# Shaping a minibinder for a YdcF family protein

The target is a YdcF family protein from Myxococcota.

Target sequence: MIGLIARALEAPLVIKEPFQPLDAIVVLGAPLGPSNSLSAPLAERVHAAAELYRRGGAPLVVTTGGITRGASRAEADVLADALRAAGVPDVLVERASLTTADNARLTAELLAERDARRVWLVTQPFHGRRAARVFRAAGFEAHVWHIHDSLEYAERARAVKWLVREYAAWAKLLVRGR

Starting binder: SEAGLTPEQLGMSPEEIAAERAIEARIAEIFRLAARRPGGVAKFTNLIPHVDDTADDDDDPALNDFLR

Modelled complex:
Amino acid sequence: MIGLIARALEAPLVIKEPFQPLDAIVVLGAPLGPSNSLSAPLAERVHAAAELYRRGGAPLVVTTGGITRGASRAEADVLADALRAAGVPDVLVERASLTTADNARLTAELLAERDARRVWLVTQPFHGRRAARVFRAAGFEAHVWHIHDSLEYAERARAVKWLVREYAAWAKLLVRGR
Amino acid sequence: SEAGLTPEQLGMSPEEIAAERAIEARIAEIFRLAARRPGGVAKFTNLIPHVDDTADDDDDPALNDFLR
């Protein structure tokens, strides 16, 4: 029963798109693990983004996310280190953002001189549609790269927490004037 | 939305429009279910200002309180 409810909650939040080459891959930040470690959600994003890069998804990768509670490193810096270790050489880092809207706005500033408007967003599946909407509002042609079998759904209680949080974020977005 | 653009004016596909309508319906259902519990609507409403802040983690007291 809980699994069916979680799937019903997840369904409208998720975007799945076929592969195509774009201008940049944008990897969104999430809370770091203990001692500034790469958390499980971030490791999933790194793996997916590195694979997308190797397939020719884009020639450039951007990581975006600032310093959050309990951390002394920006999420984007930890992601970039992991992506470089995974063989992605050209990683740009946006390290000041604190919200999804910041991610979009500051990434747009970072990419302004590169004319990189068509972007892949790499984030957990339940965040995909909201991330895309926010990036489109910032002027991007945003596409979402779907992470299959995300470990975020391995524990039922954790999945419900993330889904409820995402719906609250959607409520905020819709109140702020679509 | 009274002063805003229609989904068509925003260039949204029929698929995107349908997804947003489903999201709106799910939000309404969450509020309806929350209303069945003492203070439930207020607890969910208290999440809204902070859910996109990077201060979020597994120990979010507001989220834990709502889910209790």
């Amino acid at each position: 029963m809980i699994g069916l409810i979680a799937r019903a909650l997840e369904a409208p939040l998720v975007i799945k798109e076929p592969f195509q080459p774009l201008d940049a891959i944008v990897v969104l930040g999430a809370p770091l693990g203990p001692s500034n470690s790469l958390s499980a959600p971030l490791a999933e994003r790194v793996h997916a983004a590195a694979e997308l890069y190797r397939r020719g998804g884009a020639p450039l990768v951007v990581t975006t996310g600032g310093i959050t509670r309990g951390a002394s490193r920006a999420e984007a810096d930890v992601l970039a280190d992991a992506l470089r270790a995974a063989g992605v050489p050209d990683v740009l880092v946006e390290r000041a953002s604190l919200t999804t809207a910041d991610n979009a706005r500051l990434t747009a500033e970072l990419l302004a001189e590169r004319d990189a408007r068509r972007v892949w967003l790499v984030t957990q599946p339940f965040h995909g549609r909201r991330a895309a909407r926010v990036f489109r509002a910032a002027g991007f042609e945003a596409h979402v790269w779907h992470i299959h079998d995300s470990l975020e759904y391995a524990e039922r209680a954790r999945a419900v927490k993330w889904l409820v949080r995402e719906y609250a974020a959607w409520a905020k977005l819709l109140v702020r004037g679509r | 939305s009274e002063a805003g653009l229609t989904p068509e004016q925003l260039g949204m596909s029929p698929e995107e429009i349908a997804a947003e309508r489903a999201i709106e319906a799910r939000i309404a259902e969450i509020f309806r279910l929350a209303a069945r519990r003492p203070g439930g609507v207020a607890k969910f409403t208290n999440l809204i200002p902070h859910v996109d802040d990077t201060a979020d983690d597994d120990d979010d007291p507001a989220l834990n309180d709502f889910l209790r």

None of these binders has been made or tested, so every structure and binding effect is a prediction.

## The acidic loop and its neighboring helices

Variant 1 makes the binder changes E2D, T54D and D56Y. E2 has no stable partner, T54 rests against target T68 and L98, and D56 forms a salt bridge with target R165. Predicted binding is about level with the starting design, which remains the baseline. D54 takes over the bridge while Y56 meets target W162, so the charge may simply have relocated.

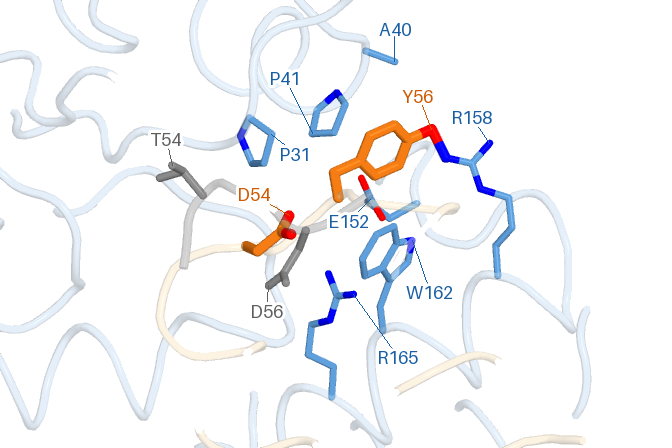
T54D and D56Y, with old side chains gray, new ones orange and target residues, including W162 and R165, blue. The close-ups each come from a single predicted structure, whose polar contacts are dashed; the text counts only contacts that most of the models share.

Variant 2 combines E16Q, A55I and L63F. E16 pairs with target R136, A55 grazes target R69, and L63 lies on target K161 and V164. The modelled interaction is about as strong as before. Q16 hydrogen-bonds to target R129, I55 reaches target P41, Q124 and F126, and F63 keeps the leucine's partners. The added burial may offset weaker contact with target K161.

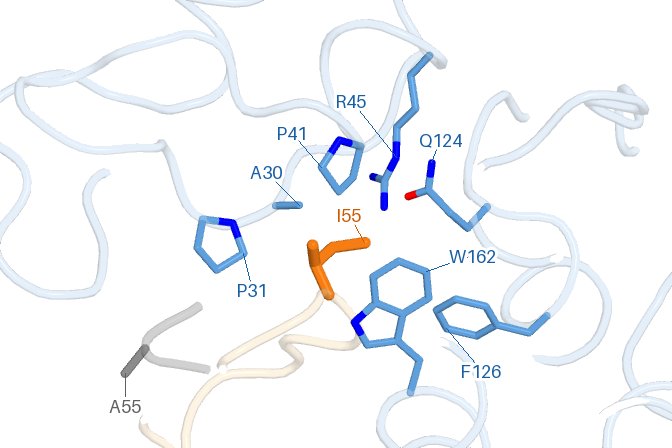
A55I beside target P41, Q124 and F126.

Variant 3 carries D56P, D58Y and L67W. The aspartates pair with target R165 and R158 respectively, and L67 touches target K161 and V164. There is no clear predicted gain or loss. The binder shifts and the new residues make little contact, which leaves the tolerance unexplained.

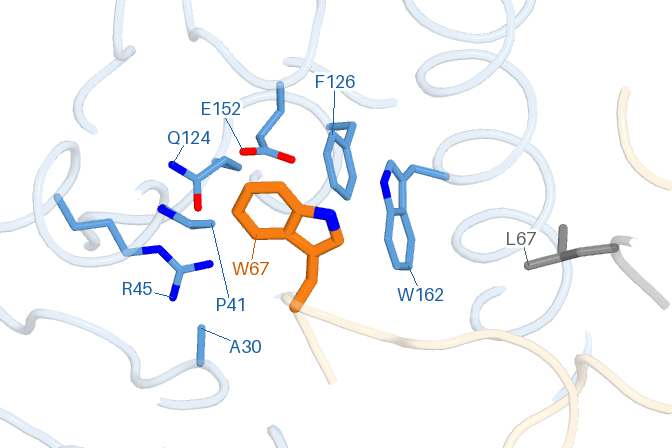
L67W, shown with target Q124, F126 and W162.

Variant 4 introduces E20Q, L63M and F66W. E20 bridges to target R133 and touches target W170, while L63 and F66 share target V164. This design is about as likely to bind, by the model. Q20 hydrogen-bonds to R133, M63 meets target K161 and R165, and W66 has no lasting partner. New salt bridges from binder E15 and E16 may compensate for the missing charge.

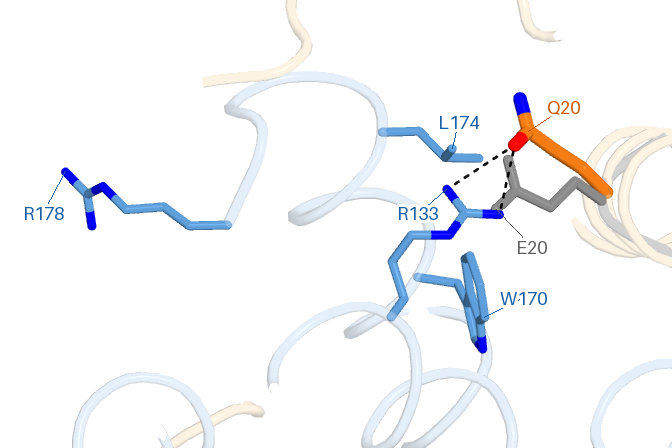
E20Q near target R133, W170 and L174.

## The helical face and the adjoining loop

Variant 5 makes E24M, D52S and L67W, still on the starting design. E24 skims target L174, and L67 lies on target K161 and V164. D52 touches target T99, hydrogen-bonds to target T100 and pairs with target R130. The result is a large predicted loss, and the binder cannot be placed reliably. Since L67W is tolerated in variant 3 and E24 is peripheral, D52S is the likeliest cause: serine cannot form a salt bridge.

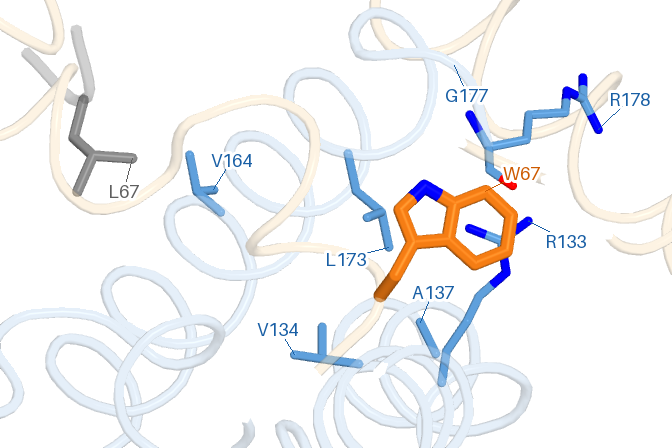
L67W, shown with target R133, V164 and L173.

Variant 6 tries R26Q, I30P and A55G. R26 hydrogen-bonds to the backbone of target A8 and lies along target L9 and Y167. I30 also touches Y167, and A55 grazes target R69. The design is far less likely to bind, by the model, and has no dependable placement. Proline lacks the backbone hydrogen that a helix needs, so I30P may disrupt helix 1, though it is not tested alone.

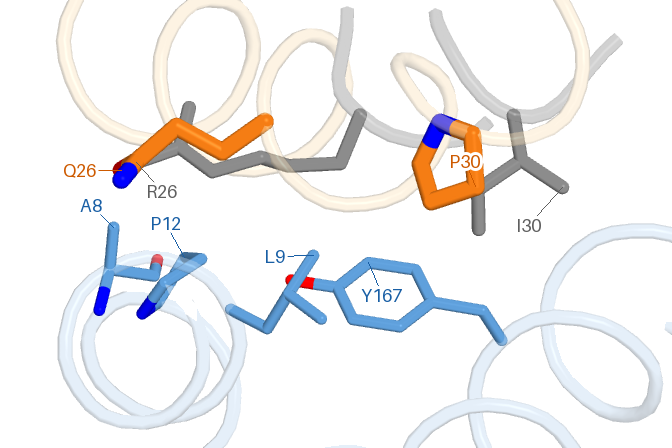
R26Q and I30P with target A8, L9 and Y167.

Variant 7 brings A22F, R26E and T54I. A22 touches target P12, R26 meets target A8, L9 and Y167, and T54 meets target T68 and L98. Expected binding hardly changes. In a shifted pose, F22 stays on P12, E26 loses the A8 bond, and I54 reaches target P41, Q124, F126 and W162. Position 26 apparently needs no positive charge.

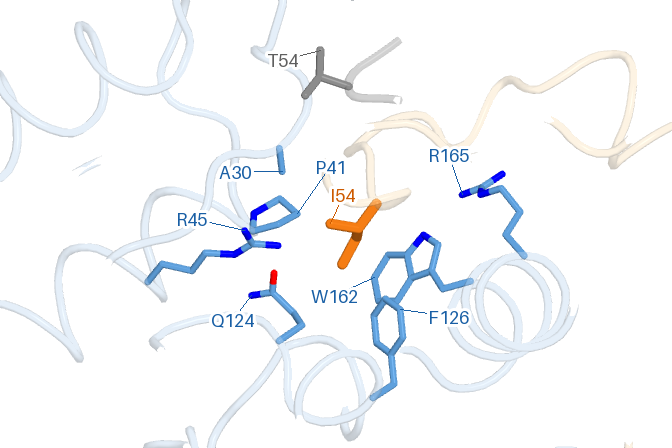
T54I among target P41, Q124, F126 and W162.

Variant 8 contains I23N, I30L and D57L. I23 nestles among target P12, L13, Y167 and W170, I30 touches Y167, and D57 pairs with target R69. The modelled interaction gets much weaker. N23 hydrogen-bonds to the P12 backbone but loses L13, L30 keeps Y167, and L57 moves to the surface around target W162. A polar amide in a hydrophobic pocket is a plausible cause, as are the loop's lost salt bridges.

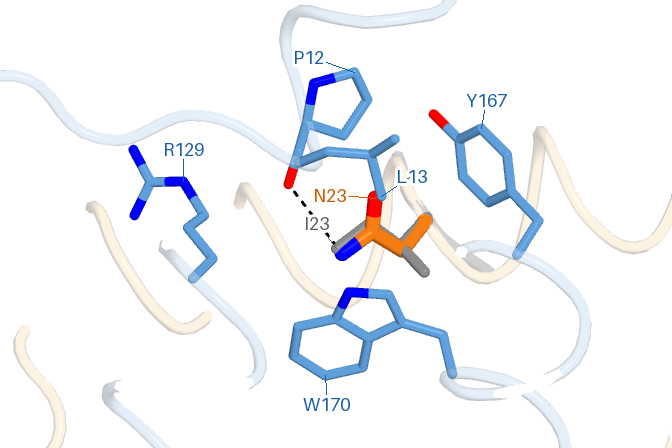
I23N among target P12, L13, Y167 and W170.

## Helix 2 and the loop that follows

Variant 9 makes R26T, P49R and T54D. R26 contacts target A8, L9 and Y167, P49 brushes target K172, and T54 rests on target T68 and L98. Together they are predicted to strengthen binding, and all three enter the baseline. T26 retains Y167, R49 makes a backbone hydrogen bond to K172, and D54 only skims target P31 and R165. Removing proline may help helix 2 settle, but no variant isolates that change.

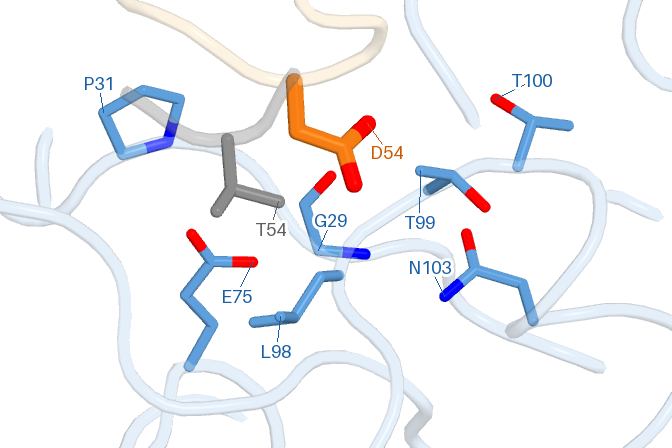
T54D, shown with target P31, L98 and T99.

Variant 10 adds E2D, I17V and D56Y to this new baseline. Here E2 grazes target V175, I17 has no regular partner, and D56 rests on target P31. Predicted binding stays about the same. D2 and V17 make no stable contact, while Y56 lies against target Q124, F126 and W162. Reaching this aromatic patch seems insufficient by itself.

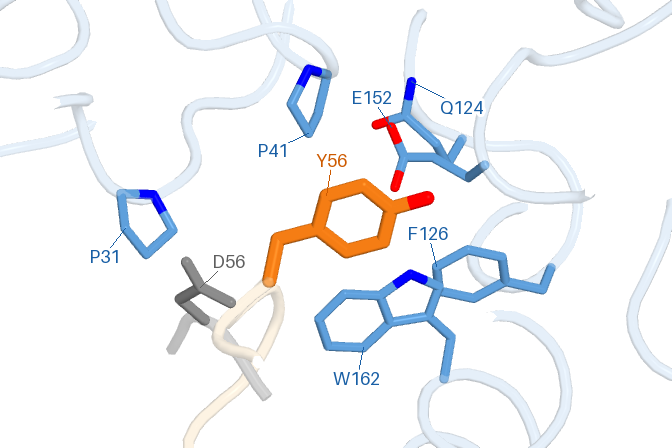
D56Y beside target Q124, F126 and W162.

Variant 11 combines E2D and D56Y with H50N. E2 and D56 again start by target V175 and P31, and H50 has no consistent contact. The modelled interaction holds about steady. D2 skims the target's C-terminus, N50 stays free, Y56 meets target A30, P41 and W162, and binder D54 bridges to target R45. The contacts do not explain why nothing is gained.

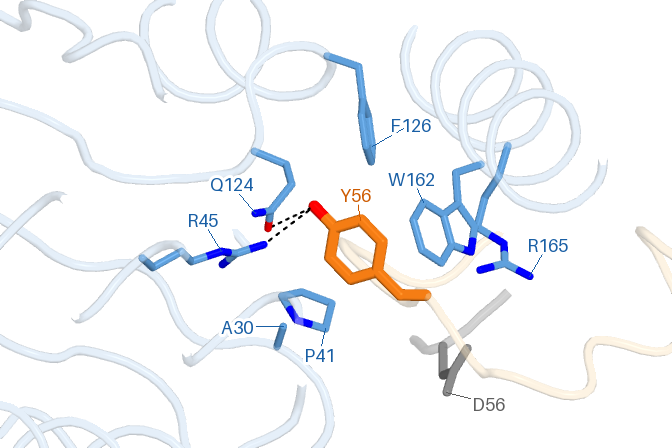
D56Y with target A30, P41 and W162.

Variant 12 tests L47W, D52N and A55W. L47 touches target A168, D52 now makes a backbone hydrogen bond to target R165, and A55 brushes target P31 and R165. This is expected to be a weaker binder. W47 spreads over target V164, R165 and A168, and W55 reaches target W162, but binder positions 49 and 52 lose their backbone bonds. Added bulk or lost charge may unseat helix 2.

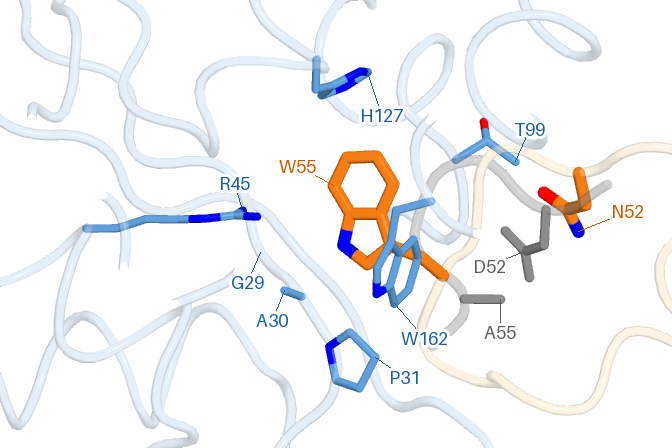
A55W and D52N with target P31, T99 and W162.

Variant 13 joins E2D and D56Y with A55G. E2 grazes target V175, A55 skims target P31 and R165, and D56 lies on P31. The design is about equally likely to bind, by the model. D2 remains marginal, G55 makes a backbone bond to R165, and Y56 covers target P41, Q124, F126 and W162. The cost of ordering a more flexible loop may cancel these contacts.

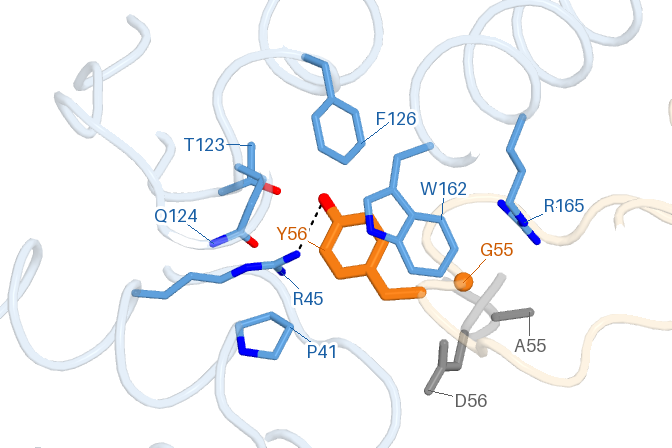
D56Y and A55G near target F126, W162 and R165.

## The surfaces around target W170 and V164

Variant 14 makes I23D, L63W and L67A. I23 fills the pocket of target P12, L13, Y167 and W170, while both leucines lie on target K161 and V164, with L63 also reaching target R165. The changes are predicted to weaken binding sharply, and no trustworthy arrangement emerges. Burying a charge at 23 would be costly, consistent with variant 8, but altered packing of helix 3 may contribute.

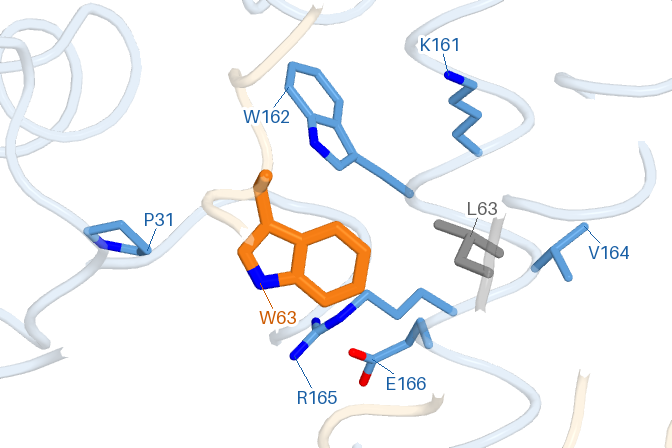
L63W with target K161, V164 and R165.

Variant 15 introduces E20Y, D54Y and D56W. E20 pairs with target R133 and touches target W170, D54 skims target P31 and R165, and D56 rests on P31. The modelled interaction gets stronger, and this becomes the baseline. Y20 lies against target R129, R133 and W170. Y54 meets target R69 and makes a backbone bond to R165, while W56 covers target A30, Q124, F126 and R165. Aromatic rings suit the flat faces of arginines as well as hydrophobic surfaces, which may explain the gain, though no single change can be credited.

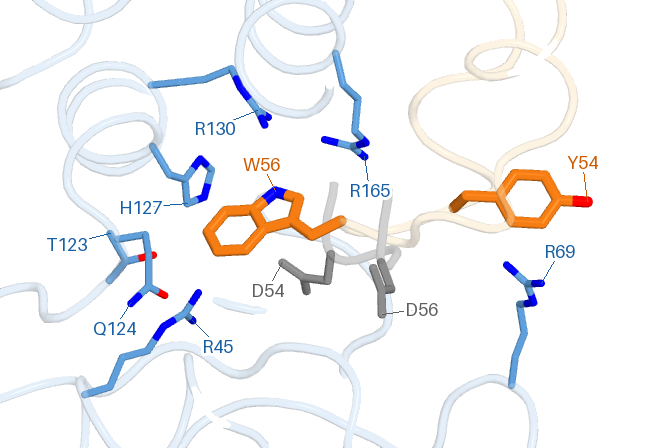
D56W and D54Y with target R69, Q124 and R165.

Variant 16 applies F44L, N64D and L67R to that baseline. F44 touches target A168, N64 hydrogen-bonds to target K161, and L67 lies on target K161 and V164. A large predicted loss follows. The binder shifts, none of the new residues holds a contact, and binder V51 and Y54 lose their backbone bonds to target R165. Reduced hydrophobic packing, or repulsion between R67 and target K161, could be responsible.

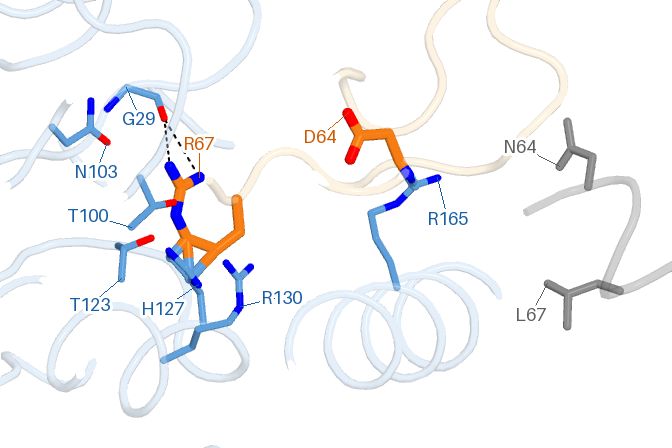
L67R and N64D, shown with target H127, R130 and R165.

Variant 17 carries I27S, I48D and D58W. I27 contacts target Y167, W170 and A171, and I48 covers target A168, A171 and K172. D58 pairs with target R158 and hydrogen-bonds to target W162. The design is expected to be a much weaker binder. In a displaced pose, S27 touches A171 and bonds to the Y167 backbone, D48 keeps only K172, and W58 leans on R158. Polar replacements probably cover the hydrophobic surface poorly, and the lost salt bridge may add to the cost.

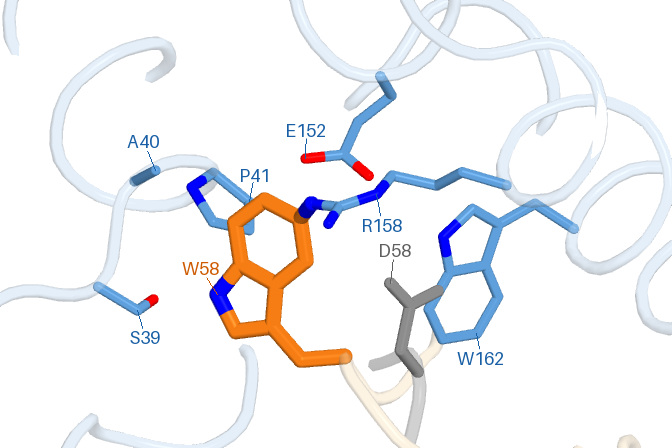
D58W near target R158 and W162.

## The interface as a whole

The best design is variant 15, which differs from the start by E20Y, R26T, P49R, T54Y and D56W. It is expected to be a much stronger binder, and its interface is modelled with confidence.

Final binder: SEAGLTPEQLGMSPEEIAAYRAIEATIAEIFRLAARRPGGVAKFTNLIRHVDDYAWDDDDPALNDFLR

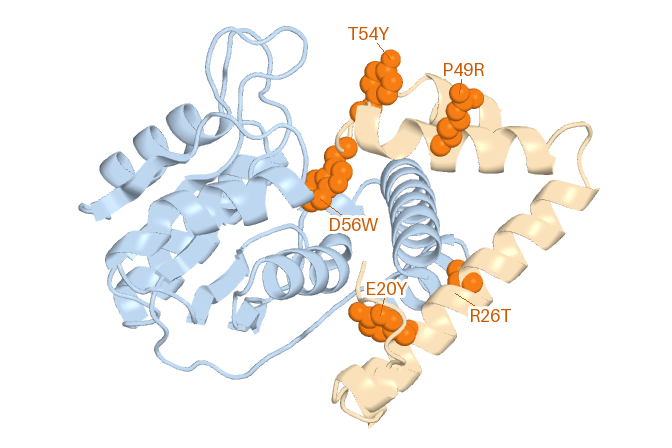
The final complex, with the target pale blue, the binder pale orange and side chains that differ from the start as orange spheres.

The predictions favor a hydrophobic core. Binder I23 fills the pocket of target P12, L13, Y167 and W170, while binder I27, I30, F44 and I48 cover the surface around target Y167, A168 and A171. On helix 3, binder L63, F66 and L67 gather around target V164 and tolerate some hydrophobic substitutions.

Around that core, the predictions favor aromatic residues at binder positions 20, 54 and 56 as a set, lying against target arginines. They also favor the combination that brings T26 and R49. The best design keeps binder D52, now paired with target K172, and binder D58, paired with target R158.

Although the changes come in groups, the predicted losses argue against polar or charged residues at binder positions 23, 27 and 48, proline at 30, a small or charged residue at 67, and removing the acid at 52.